# Editing a nanobody against an Actinoplanes RidA family protein

The target was a RidA family protein from Actinoplanes: MIEKFNPATVHEPPGYSHVTISSAGRLAHLAGQCPLDLDGKVVGEPGDFDAQTDQVIANCLAVLAAAGAEPGDVVRSVIYVVSSETAVLASVWDRLNASPLAPAFGTASTLLGVAALGFGGQLVEIDLTAALA

The starting nanobody (VHH), numbered sequentially along the chain: QVQLQESGGGLVQAGGSLRLSCKASGILLSKSFVTWYRQAPGKERELVALITVSGITITVDSVKGRFTISRDNVQNTVYLEMNNLKPEDTAVYYCNAVPTSTGDSYWGQGTQVTVSS

Predicted structure:
């Protein structure tokens, strides 16, 4: 059981929830998912936020499924984007919310711009926690 | 007006093959996340395969190596090629499309796949 709510005394969040509460006895803590293909190579041309976002979506779905979870089981998400431009952050957010991973971002979520991520040329990374039945 | 039409379902013996089609009007599947879901009687709908806007594909472990998702941008159609079908693949298969420009979710009416033993 996952409970999501937004207290009336705090602003209405654009698509996420202020609070997610789970009663799960088990949690799946995913490592930050990077836009790497099976050969460990960052996908797309340099600067290609769209290709990298798509690859991170695919990797998150695969790792969630391997853990026995679905996007709706996610209780916490953190989205890292290599950019200082809020328009770029918004574009990544919108693309994530158009994908099958979208239920993961209706939870307690953090979206932030960062100076760099761990792999050369990496632009996007997503950290998820899921509640298991 | 947006419409998604699934076709290609039917009755097939175990080990057989089917190809499902999801043809769209009113949106471009080349600019959409397109997902095949299935729902067996008494079970929740589950993701089977995804093709992303950039063309990255994923299939779930239970169908990996047997099912392939693909897209024909000229015909505005996404396919699910299903080989080596098993009775546990019996379900209604649904096409879902979400254009990245709007985020609006569209569903077809589903096509029945029945795999006899």
């Amino acid at each position: 059981m996952i409970e999501k709510f937004n207290p009336a005394t705090v602003h209405e969040p654009p698509g996420y929830s202020h609070v997610t509460i789970s009663s799960a006895g088990r949690l799946a803590h995913l490592a930050g998912q990077c836009p790497l293909d099976l050969d460990g190579k960052v996908v797309g041309e340099p600067g290609d936020f769209d290709a990298q976002t798509d690859q991170v979506i695919a990797n998150c779905l695969a790792v969630l499924a391997a853990a026995g979870a679905e996007p709706g089981d996610v209780v916490r998400s953190v989205i890292y984007v290599v950019s200082s431009e809020t328009a770029v952050l918004a574009s990544v957010w919108d693309r994530l919310n158009a994908s099958p991973l979208a239920p993961a971002f209706g939870t307690a979520s953090t979206l932030l711009g960062v100076a760099a991520l761990g792999f050369g040329g990496q632009l996007v990374e997503i950290d998820l926690t899921a509640a298991l039945a | 007006q947006v419409q998604l039409q699934e076709s290609g379902g039917g009755l097939v013996q175990a080990g057989g093959s089917l190809r499902l089609s999801c043809k769209a009007s009113g949106i471009l599947l080349s600019k959409s996340f397109v997902t095949w879901y299935r729902q067996a009687p008494g079970k929740e709908r589950e993701l089977v395969a995804l093709i992303t806007v950039s063309g990255i594909t994923i299939t779930v472990d239970s169908v990996k190596g047997r099912f392939t998702i693909s897209r024909d941008n000229v015909q505005n159609t996404v396919y699910l090629e299903m080989n080596n079908l098993k009775p546990e693949d019996t379900a209604v298969y649904y096409c879902n499309a979400v254009p990245t420009s709007t985020g609006d979710s569209y569903w077809g009416q589903g096509t029945q796949v029945t795999v006899s033993s």

All structures and binding effects here were computed, and none was measured in an experiment.

## Candidate 1: Leu50Asn and Gly103Asp

Here's the takeaway for Leu50Asn with Gly103Asp: predicted binding deteriorated sharply. In the starting design, which served as the template, Leu50 in CDR2 rested against target Pro100, while Gly103 in CDR3 only grazed target Ala98.

The candidate had no reliable modeled pose, so there were no new contacts to inspect. A polar asparagine may have been a poor partner for the proline ring, or the added negative charge may have been unwelcome. Neither edit was kept.

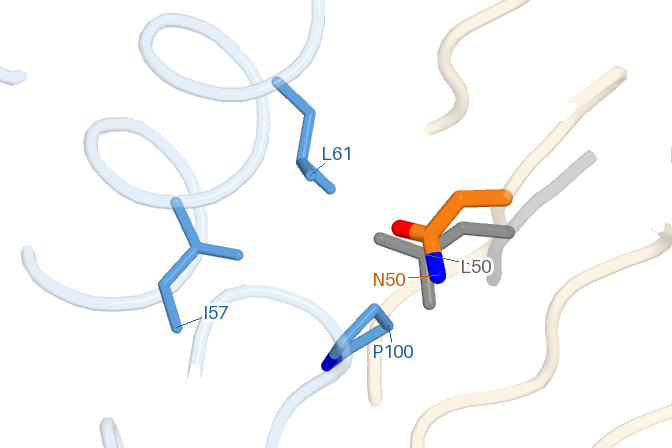
Leu50Asn is shown with the old side chain in gray, the new one in orange, and target Ile57, Leu61 and Pro100 in blue. These views use one predicted model apiece and draw its polar contacts as dashes; the text goes by what most predictions agree on, which may be fewer bonds.

## Candidate 2: Phe33Lys and Ile58Leu

Phe33Lys with Ile58Leu was a large loss for predicted binding. Phe33 in CDR1 had touched a broad patch of the target: Asp54, Ile57, Arg95, Ala98, Ser99 and Pro100. Ile58 in CDR2 had lain along a target helix at Ala58, Leu61 and Ala62.

No convincing complex emerged. Trading a flat ring for a flexible, positive side chain near target Arg95 looked like the harsher change, but leucine's different branching could also have mattered. The template stayed as it was.

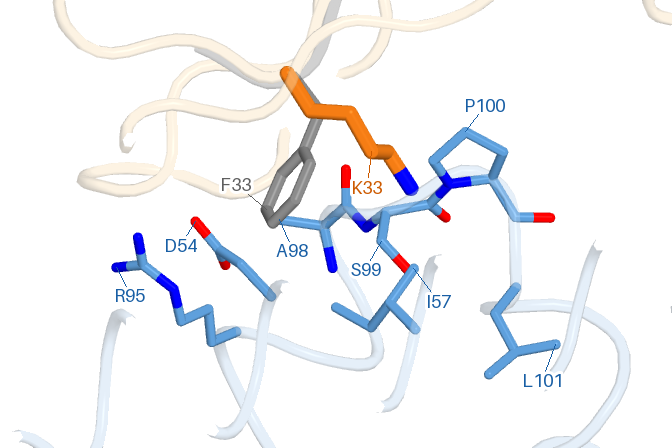
Phe33Lys is overlaid on the template's pose, near target Asp54, Ile57, Arg95 and Pro100.

## Candidate 3: Thr52His and Gly103Leu

Here is the call for Thr52His with Gly103Leu: modeled binding was far down. Thr52 in CDR2 had sat against target Asp54 and hydrogen-bonded to it, a job well suited to a small hydroxyl side chain.

This candidate could not be placed with confidence and was dropped. Histidine can donate a hydrogen bond too, but its longer reach may have spoiled the geometry. Leucine also added bulk and restricted the CDR3 backbone, so the cause remained open.

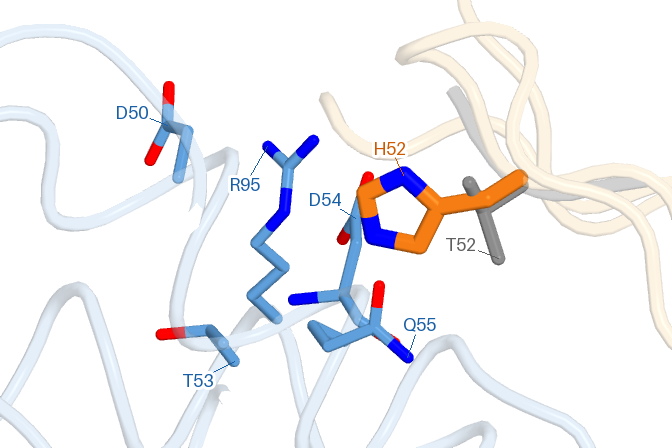
Thr52His is superimposed on the template's pose, with target Asp50, Asp54 and Arg95 nearby.

## Candidate 4: Thr52Trp

With Thr52Trp swapped in, the nanobody ended up a much weaker binder in the prediction. The edit removed the hydroxyl beside target Asp54, and no dependable pose remained.

As a lone edit, it showed that binder position 52 was sensitive in its own right. The likely reasons were a lost hydrogen bond, crowding by the large indole ring, or both. The template kept Thr52.

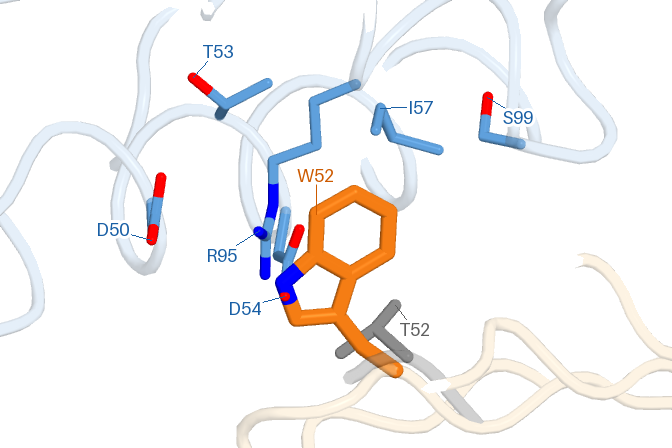
Thr52Trp is laid onto the template's pose among target Asp50, Asp54, Ile57 and Arg95.

## Candidate 5: Thr52His and Val98Glu

The takeaway for Thr52His with Val98Glu was that computed binding deteriorated badly. Besides replacing the threonine bonded to target Asp54, this pair put a charge where Val98 in CDR3 had made a nonpolar contact with target Ala98.

The binding mode was uncertain, and both edits were discarded. Burying glutamate against alanine would probably be costly, although every candidate with a ring at binder position 52 fared poorly, with or without that glutamate.

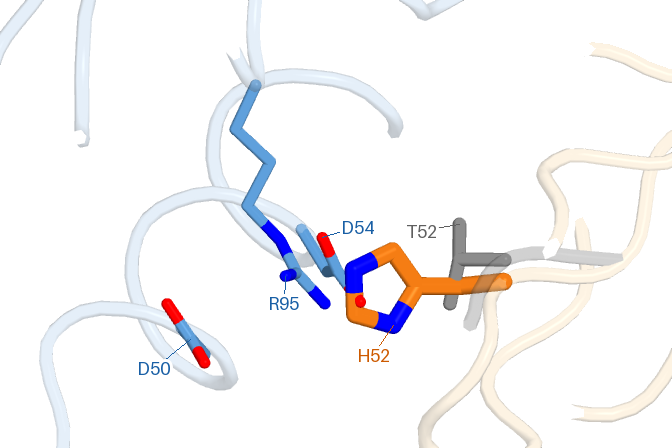
Thr52His is drawn on the template's pose beside target Asp50, Asp54 and Arg95.

## Candidate 6: Phe33Val and Leu50Phe

Phe33Val plus Leu50Phe was a heavy loss for modeled binding. Both original side chains had touched target Pro100, with Phe33 also reaching across to target Ile57 and Arg95.

The replacements were still hydrophobic, yet they yielded no trustworthy pose. That suggested shape mattered here: valine could cover little of the ring's footprint, and a new ring at position 50 apparently did not compensate. The template was unchanged.

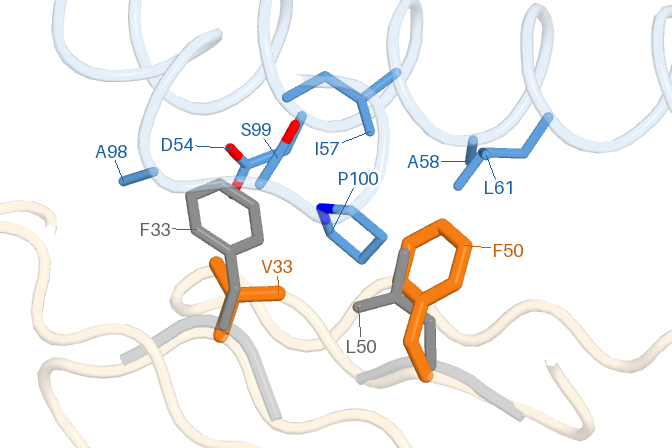
Phe33Val and Leu50Phe are overlaid on the template's pose, near target Asp54, Ile57, Leu61 and Pro100.

## Candidate 7: Phe33Ile and Gly103Gln

The call for Phe33Ile with Gly103Gln was that predicted binding was steeply down. The edits replaced the broadly contacting CDR1 ring and the glycine that had skimmed target Ala98.

No new contacts could be assigned, and neither edit was retained. Lysine, valine and isoleucine at position 33 had now all accompanied large losses. That pointed toward a need for an aromatic ring, though each had come with a second edit.

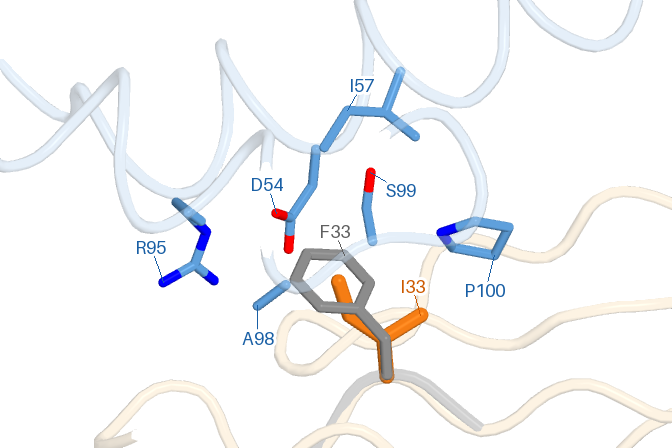
Phe33Ile is placed on the template's pose amid target Asp54, Ile57, Arg95 and Pro100.

## Candidate 8: Ser54Ala and Ile56Val

Swapping in Ser54Ala and Ile56Val left a far weaker predicted binder. In CDR2, Ser54 had made two hydrogen bonds to target Asp54, one involving backbone, while Ile56 had leaned on target Asp54 and Gln55.

Each edit removed just one non-hydrogen atom, but the model no longer settled on a clear pose. Losing a hydroxyl beside the carboxylate was a plausible cause, as was thinner packing from valine. The pair was set aside.

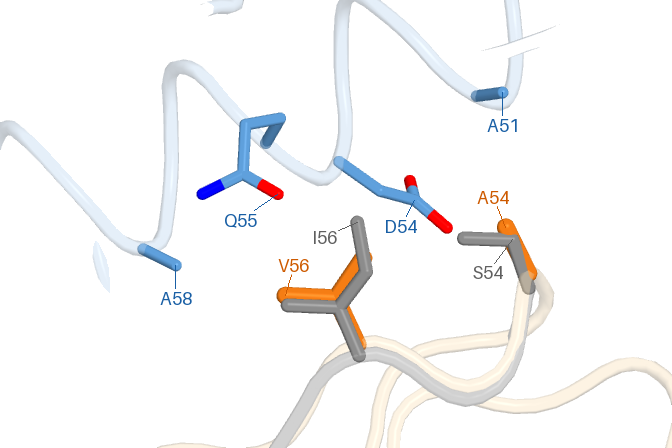
Ser54Ala and Ile56Val are shown with target Ala51, Asp54, Gln55 and Ala58.

## Candidate 9: Val53Thr and Ile58Phe

Here's the takeaway for Val53Thr with Ile58Phe: expected binding deteriorated greatly. Val53 in CDR2 had rested on target Arg95, and Ile58 on target Ala58, Leu61 and Ala62.

Threonine added polarity at about the same size, while phenylalanine added bulk against a nonpolar surface. Without a credible pose, the contacts could not explain so large a drop or assign it to either edit. The starting design remained the template.

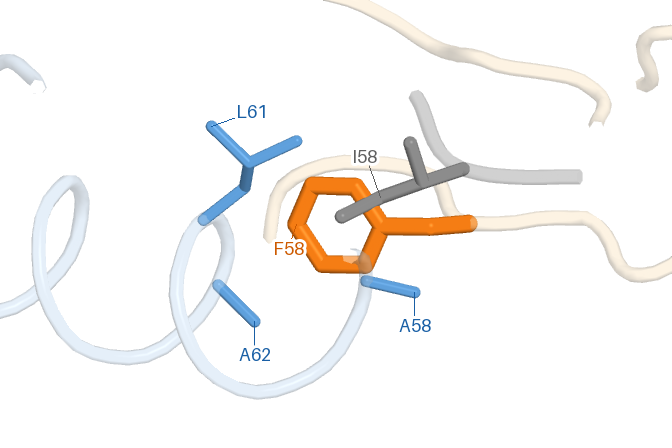
Ile58Phe is shown beside target Ala58, Leu61 and Ala62.

## Candidate 10: Val53Pro

Val53Pro was a gain for predicted binding. Proline touched target Arg95 just as valine had, so the contacts alone did not explain the improvement.

One possibility was that proline's restricted backbone steadied CDR2 between Thr52 and Ser54, the binder's two hydrogen-bonding partners for target Asp54. This candidate became the template.

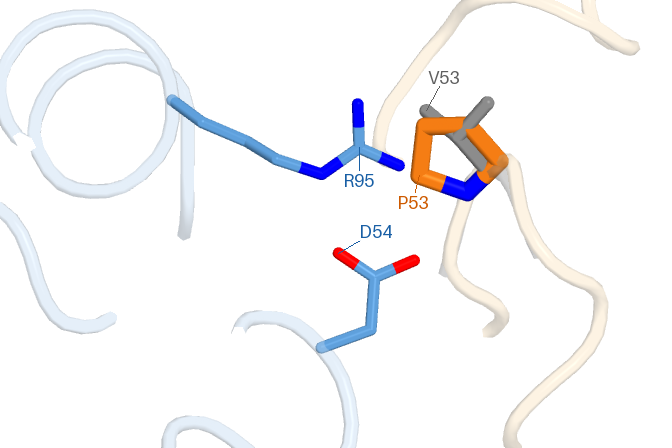
Val53Pro is shown next to target Asp54 and Arg95.

## Candidate 11: Pro53His and Ile56Arg

Here is the call for Pro53His with Ile56Arg: computed binding was far down. Pro53 had contacted target Arg95, and Ile56 had contacted target Asp54 and Gln55, but their replacements could not be positioned reliably.

Histidine gave up proline's rigidity, and arginine exchanged compact packing for a long, charged chain. Either might have outweighed any attraction to the target's nearby aspartates. The template kept Pro53 and Ile56.

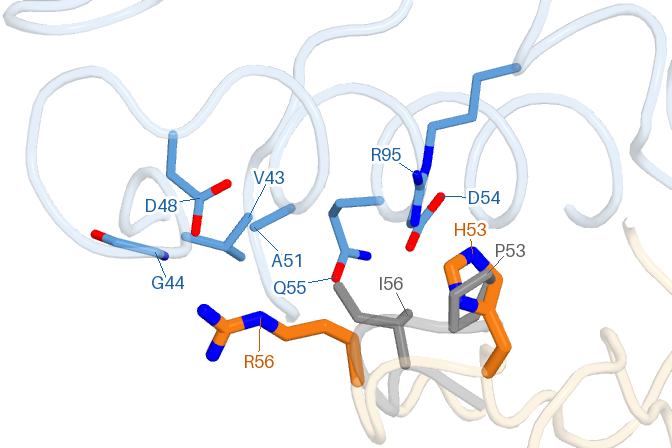
Pro53His and Ile56Arg are shown with target residues including Asp48, Asp54, Gln55 and Arg95.

## Candidate 12: Phe33Tyr and Ser54Thr

With Phe33Tyr and Ser54Thr swapped in, the nanobody ended up a stronger predicted binder. Tyr33 retained most of the ring's packing and added hydrogen bonds to target Asp54 and Arg95. Thr54 preserved serine's hydrogen bonds to target Asp54 and its contact with target Ala51, and also reached target Asp50.

Elsewhere, binder Thr35, Leu47 and Leu50 lost touch with target Pro100, while Leu50 picked up target Ala58 and binder Val98 met target Ser99. Both edits extended a side chain while preserving its key chemistry, which may be why they fitted. Both entered the template.

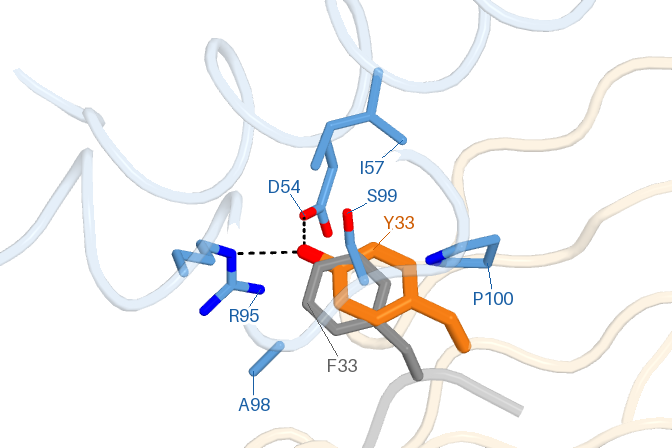
Phe33Tyr is shown among target Asp54, Ile57, Arg95 and Pro100.

## Candidate 13: Tyr33Phe

The takeaway for Tyr33Phe was that modeled binding deteriorated. Phenylalanine covered the same patch but lacked the hydrogen bonds to target Asp54 and Arg95. Binder Leu50 shifted from target Ala58 back to Pro100, and binder Val98 from target Ser99 to Ala98.

This reversal isolated the tyrosine hydroxyl, which appeared useful in this setting, probably through those polar contacts. Tyr33 stayed in the template.

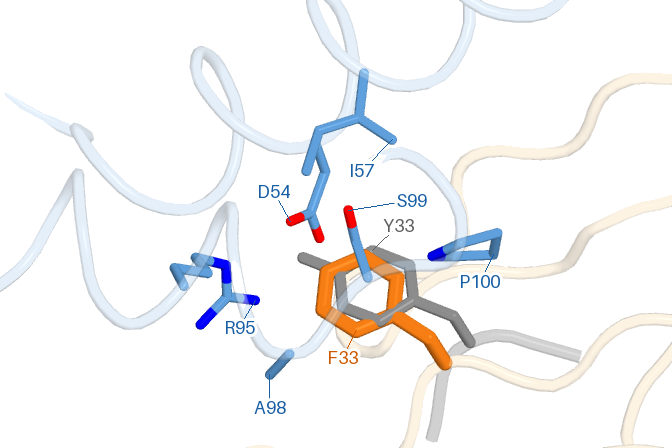
Tyr33Phe is shown with target Asp54, Arg95, Ala98 and Pro100.

## Candidate 14: Gly103Lys

Gly103Lys was a loss for predicted binding. Where glycine had scarcely reached target Ala98, lysine lay against target Asp94 and Ala98 and formed a salt bridge with the aspartate. Binder Leu50 regained target Pro100, and binder Val98 traded target Ser99 for Ala98.

The added contacts did not account for the decline. An exposed salt bridge often yields little net benefit, and CDR3 may have needed glycine's backbone freedom. The edit was not kept.

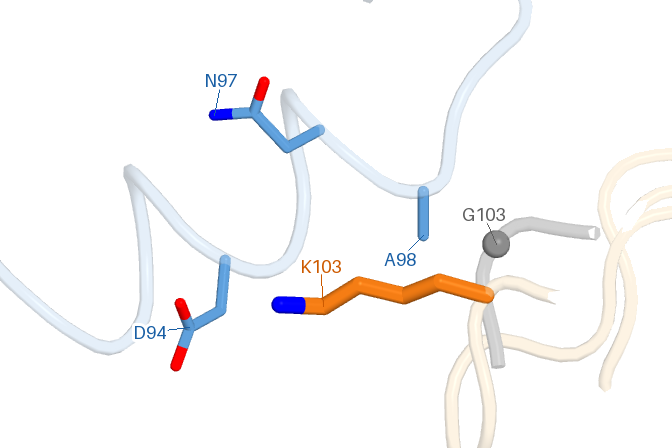
Gly103Lys is shown near target Asp94, Asn97 and Ala98.

## Candidate 15: Tyr33Phe and Ile58Tyr

The call for Tyr33Phe with Ile58Tyr was that predicted binding was up. In this template Ile58 had touched only target Ala58, whereas Tyr58 spanned target Ala58, Leu61 and Ala62. Phe33 again kept the ring packing without the hydrogen bonds. Binder Leu47 and Leu50 moved from target Leu61 and Ala58, respectively, to Pro100. Binder Pro53 regained target Arg95, and binder Val98 lost target Ser99.

Since Tyr33Phe alone had hurt in candidate 13, the credit went to Ile58Tyr, whose broad ring presumably covered the helix better. Both edits were carried into the template.

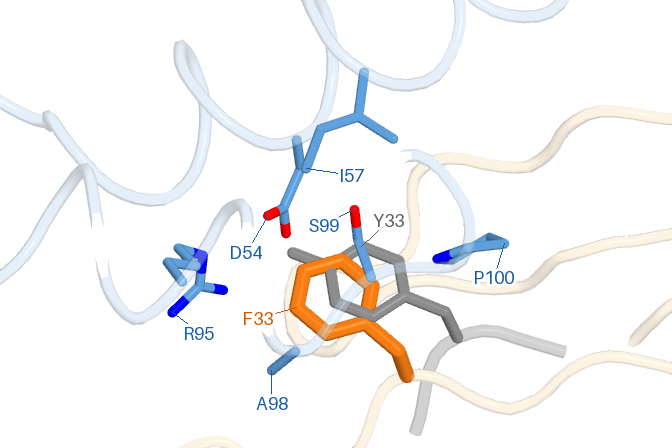
Tyr33Phe is shown facing target Asp54, Ile57, Arg95 and Pro100.

## Candidate 16: Phe33Tyr and Thr54Gln

Swapping in Phe33Tyr and Thr54Gln produced a much weaker binder in the model. Phe33 had filled its usual patch, while Thr54 had hydrogen-bonded to target Asp54 and touched target Asp50 and Ala51. The candidate had no well-defined pose and was dropped.

Glutamine was the likelier culprit, being longer and lacking the hydroxyl, whereas Tyr33 had helped earlier. Still, Phe33Tyr was never tried alone on this template.

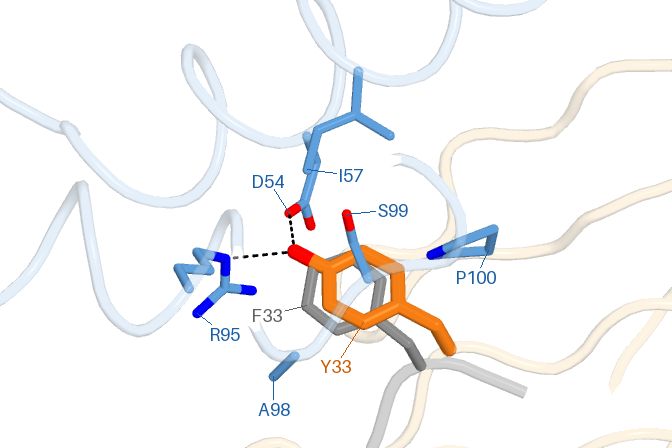
Phe33Tyr is shown alongside target Asp54, Arg95, Ser99 and Pro100.

## Candidate 17: Phe33Tyr and Tyr58Gly

Here's the takeaway for Phe33Tyr with Tyr58Gly: computed binding deteriorated. Tyr33 restored its hydrogen bonds to target Asp54 and Arg95, but Gly58 made no lasting contact. Binder Leu47 and Leu50 left target Pro100 for Leu61 and Ala58, respectively. Binder Ile56 reached target Val43, and binder Pro53 lost target Arg95.

The recovered hydrogen bonds apparently could not make up for removing the ring from the target helix. The template stood.

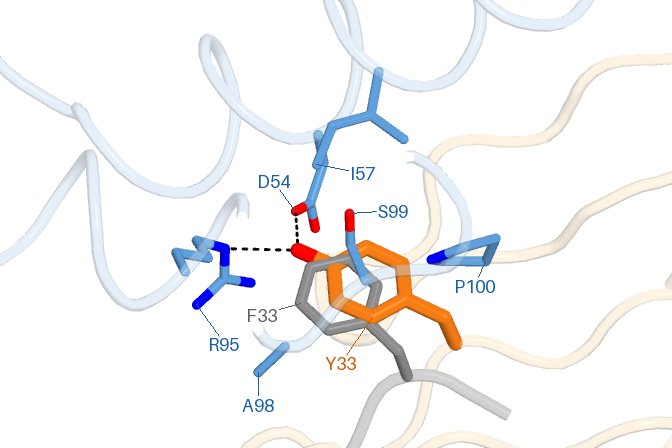
Phe33Tyr is shown against target Asp54, Ile57, Arg95 and Ala98.

## The best design and what the predictions favored

Candidate 15 was the best overall, carrying Val53Pro, Ser54Thr and Ile58Tyr. Its predicted binding was far better than the starting design's, and its interface was modeled with confidence.

Its sequence: QVQLQESGGGLVQAGGSLRLSCKASGILLSKSFVTWYRQAPGKERELVALITPTGITYTVDSVKGRFTISRDNVQNTVYLEMNNLKPEDTAVYYCNAVPTSTGDSYWGQGTQVTVSS

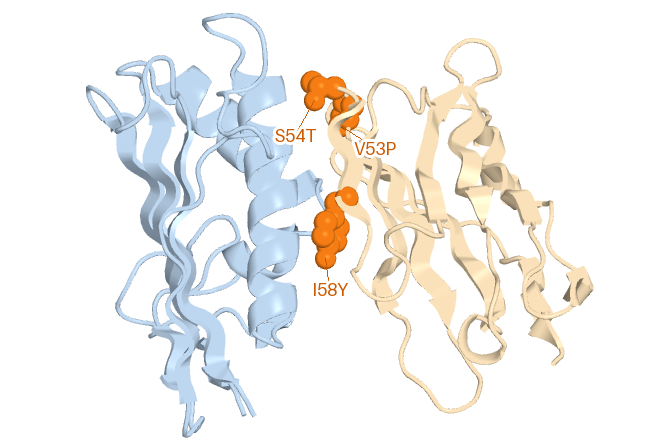
The final complex shows the target in pale blue and the binder in pale orange, with side chains that differ from the start as orange spheres.

The predictions favored small hydroxyl side chains around target Asp54: threonine at binder position 52, and serine or threonine at 54. Between them, proline did best at 53, against target Arg95. They also favored an aromatic ring at binder position 33, spanning target Ile57, Arg95 and Pro100. Tyrosine beat phenylalanine there in the one direct comparison, although the best design had phenylalanine.

Tyrosine was preferred at binder position 58, over target Ala58, Leu61 and Ala62. A ring there was no guarantee, since phenylalanine paired with Val53Thr fared badly. Binder Leu47, Leu50, Ile56 and Val98 supplied supporting nonpolar packing, and binder Thr100 touched target Arg95.

The models argued against bulky rings at binder position 52 and lysine in place of Gly103. With less certainty, because the edits came in pairs, they also disfavored nonaromatic residues at 33, losing the hydroxyl at 54, glycine at 58, and polar or charged replacements for the supporting hydrophobic residues.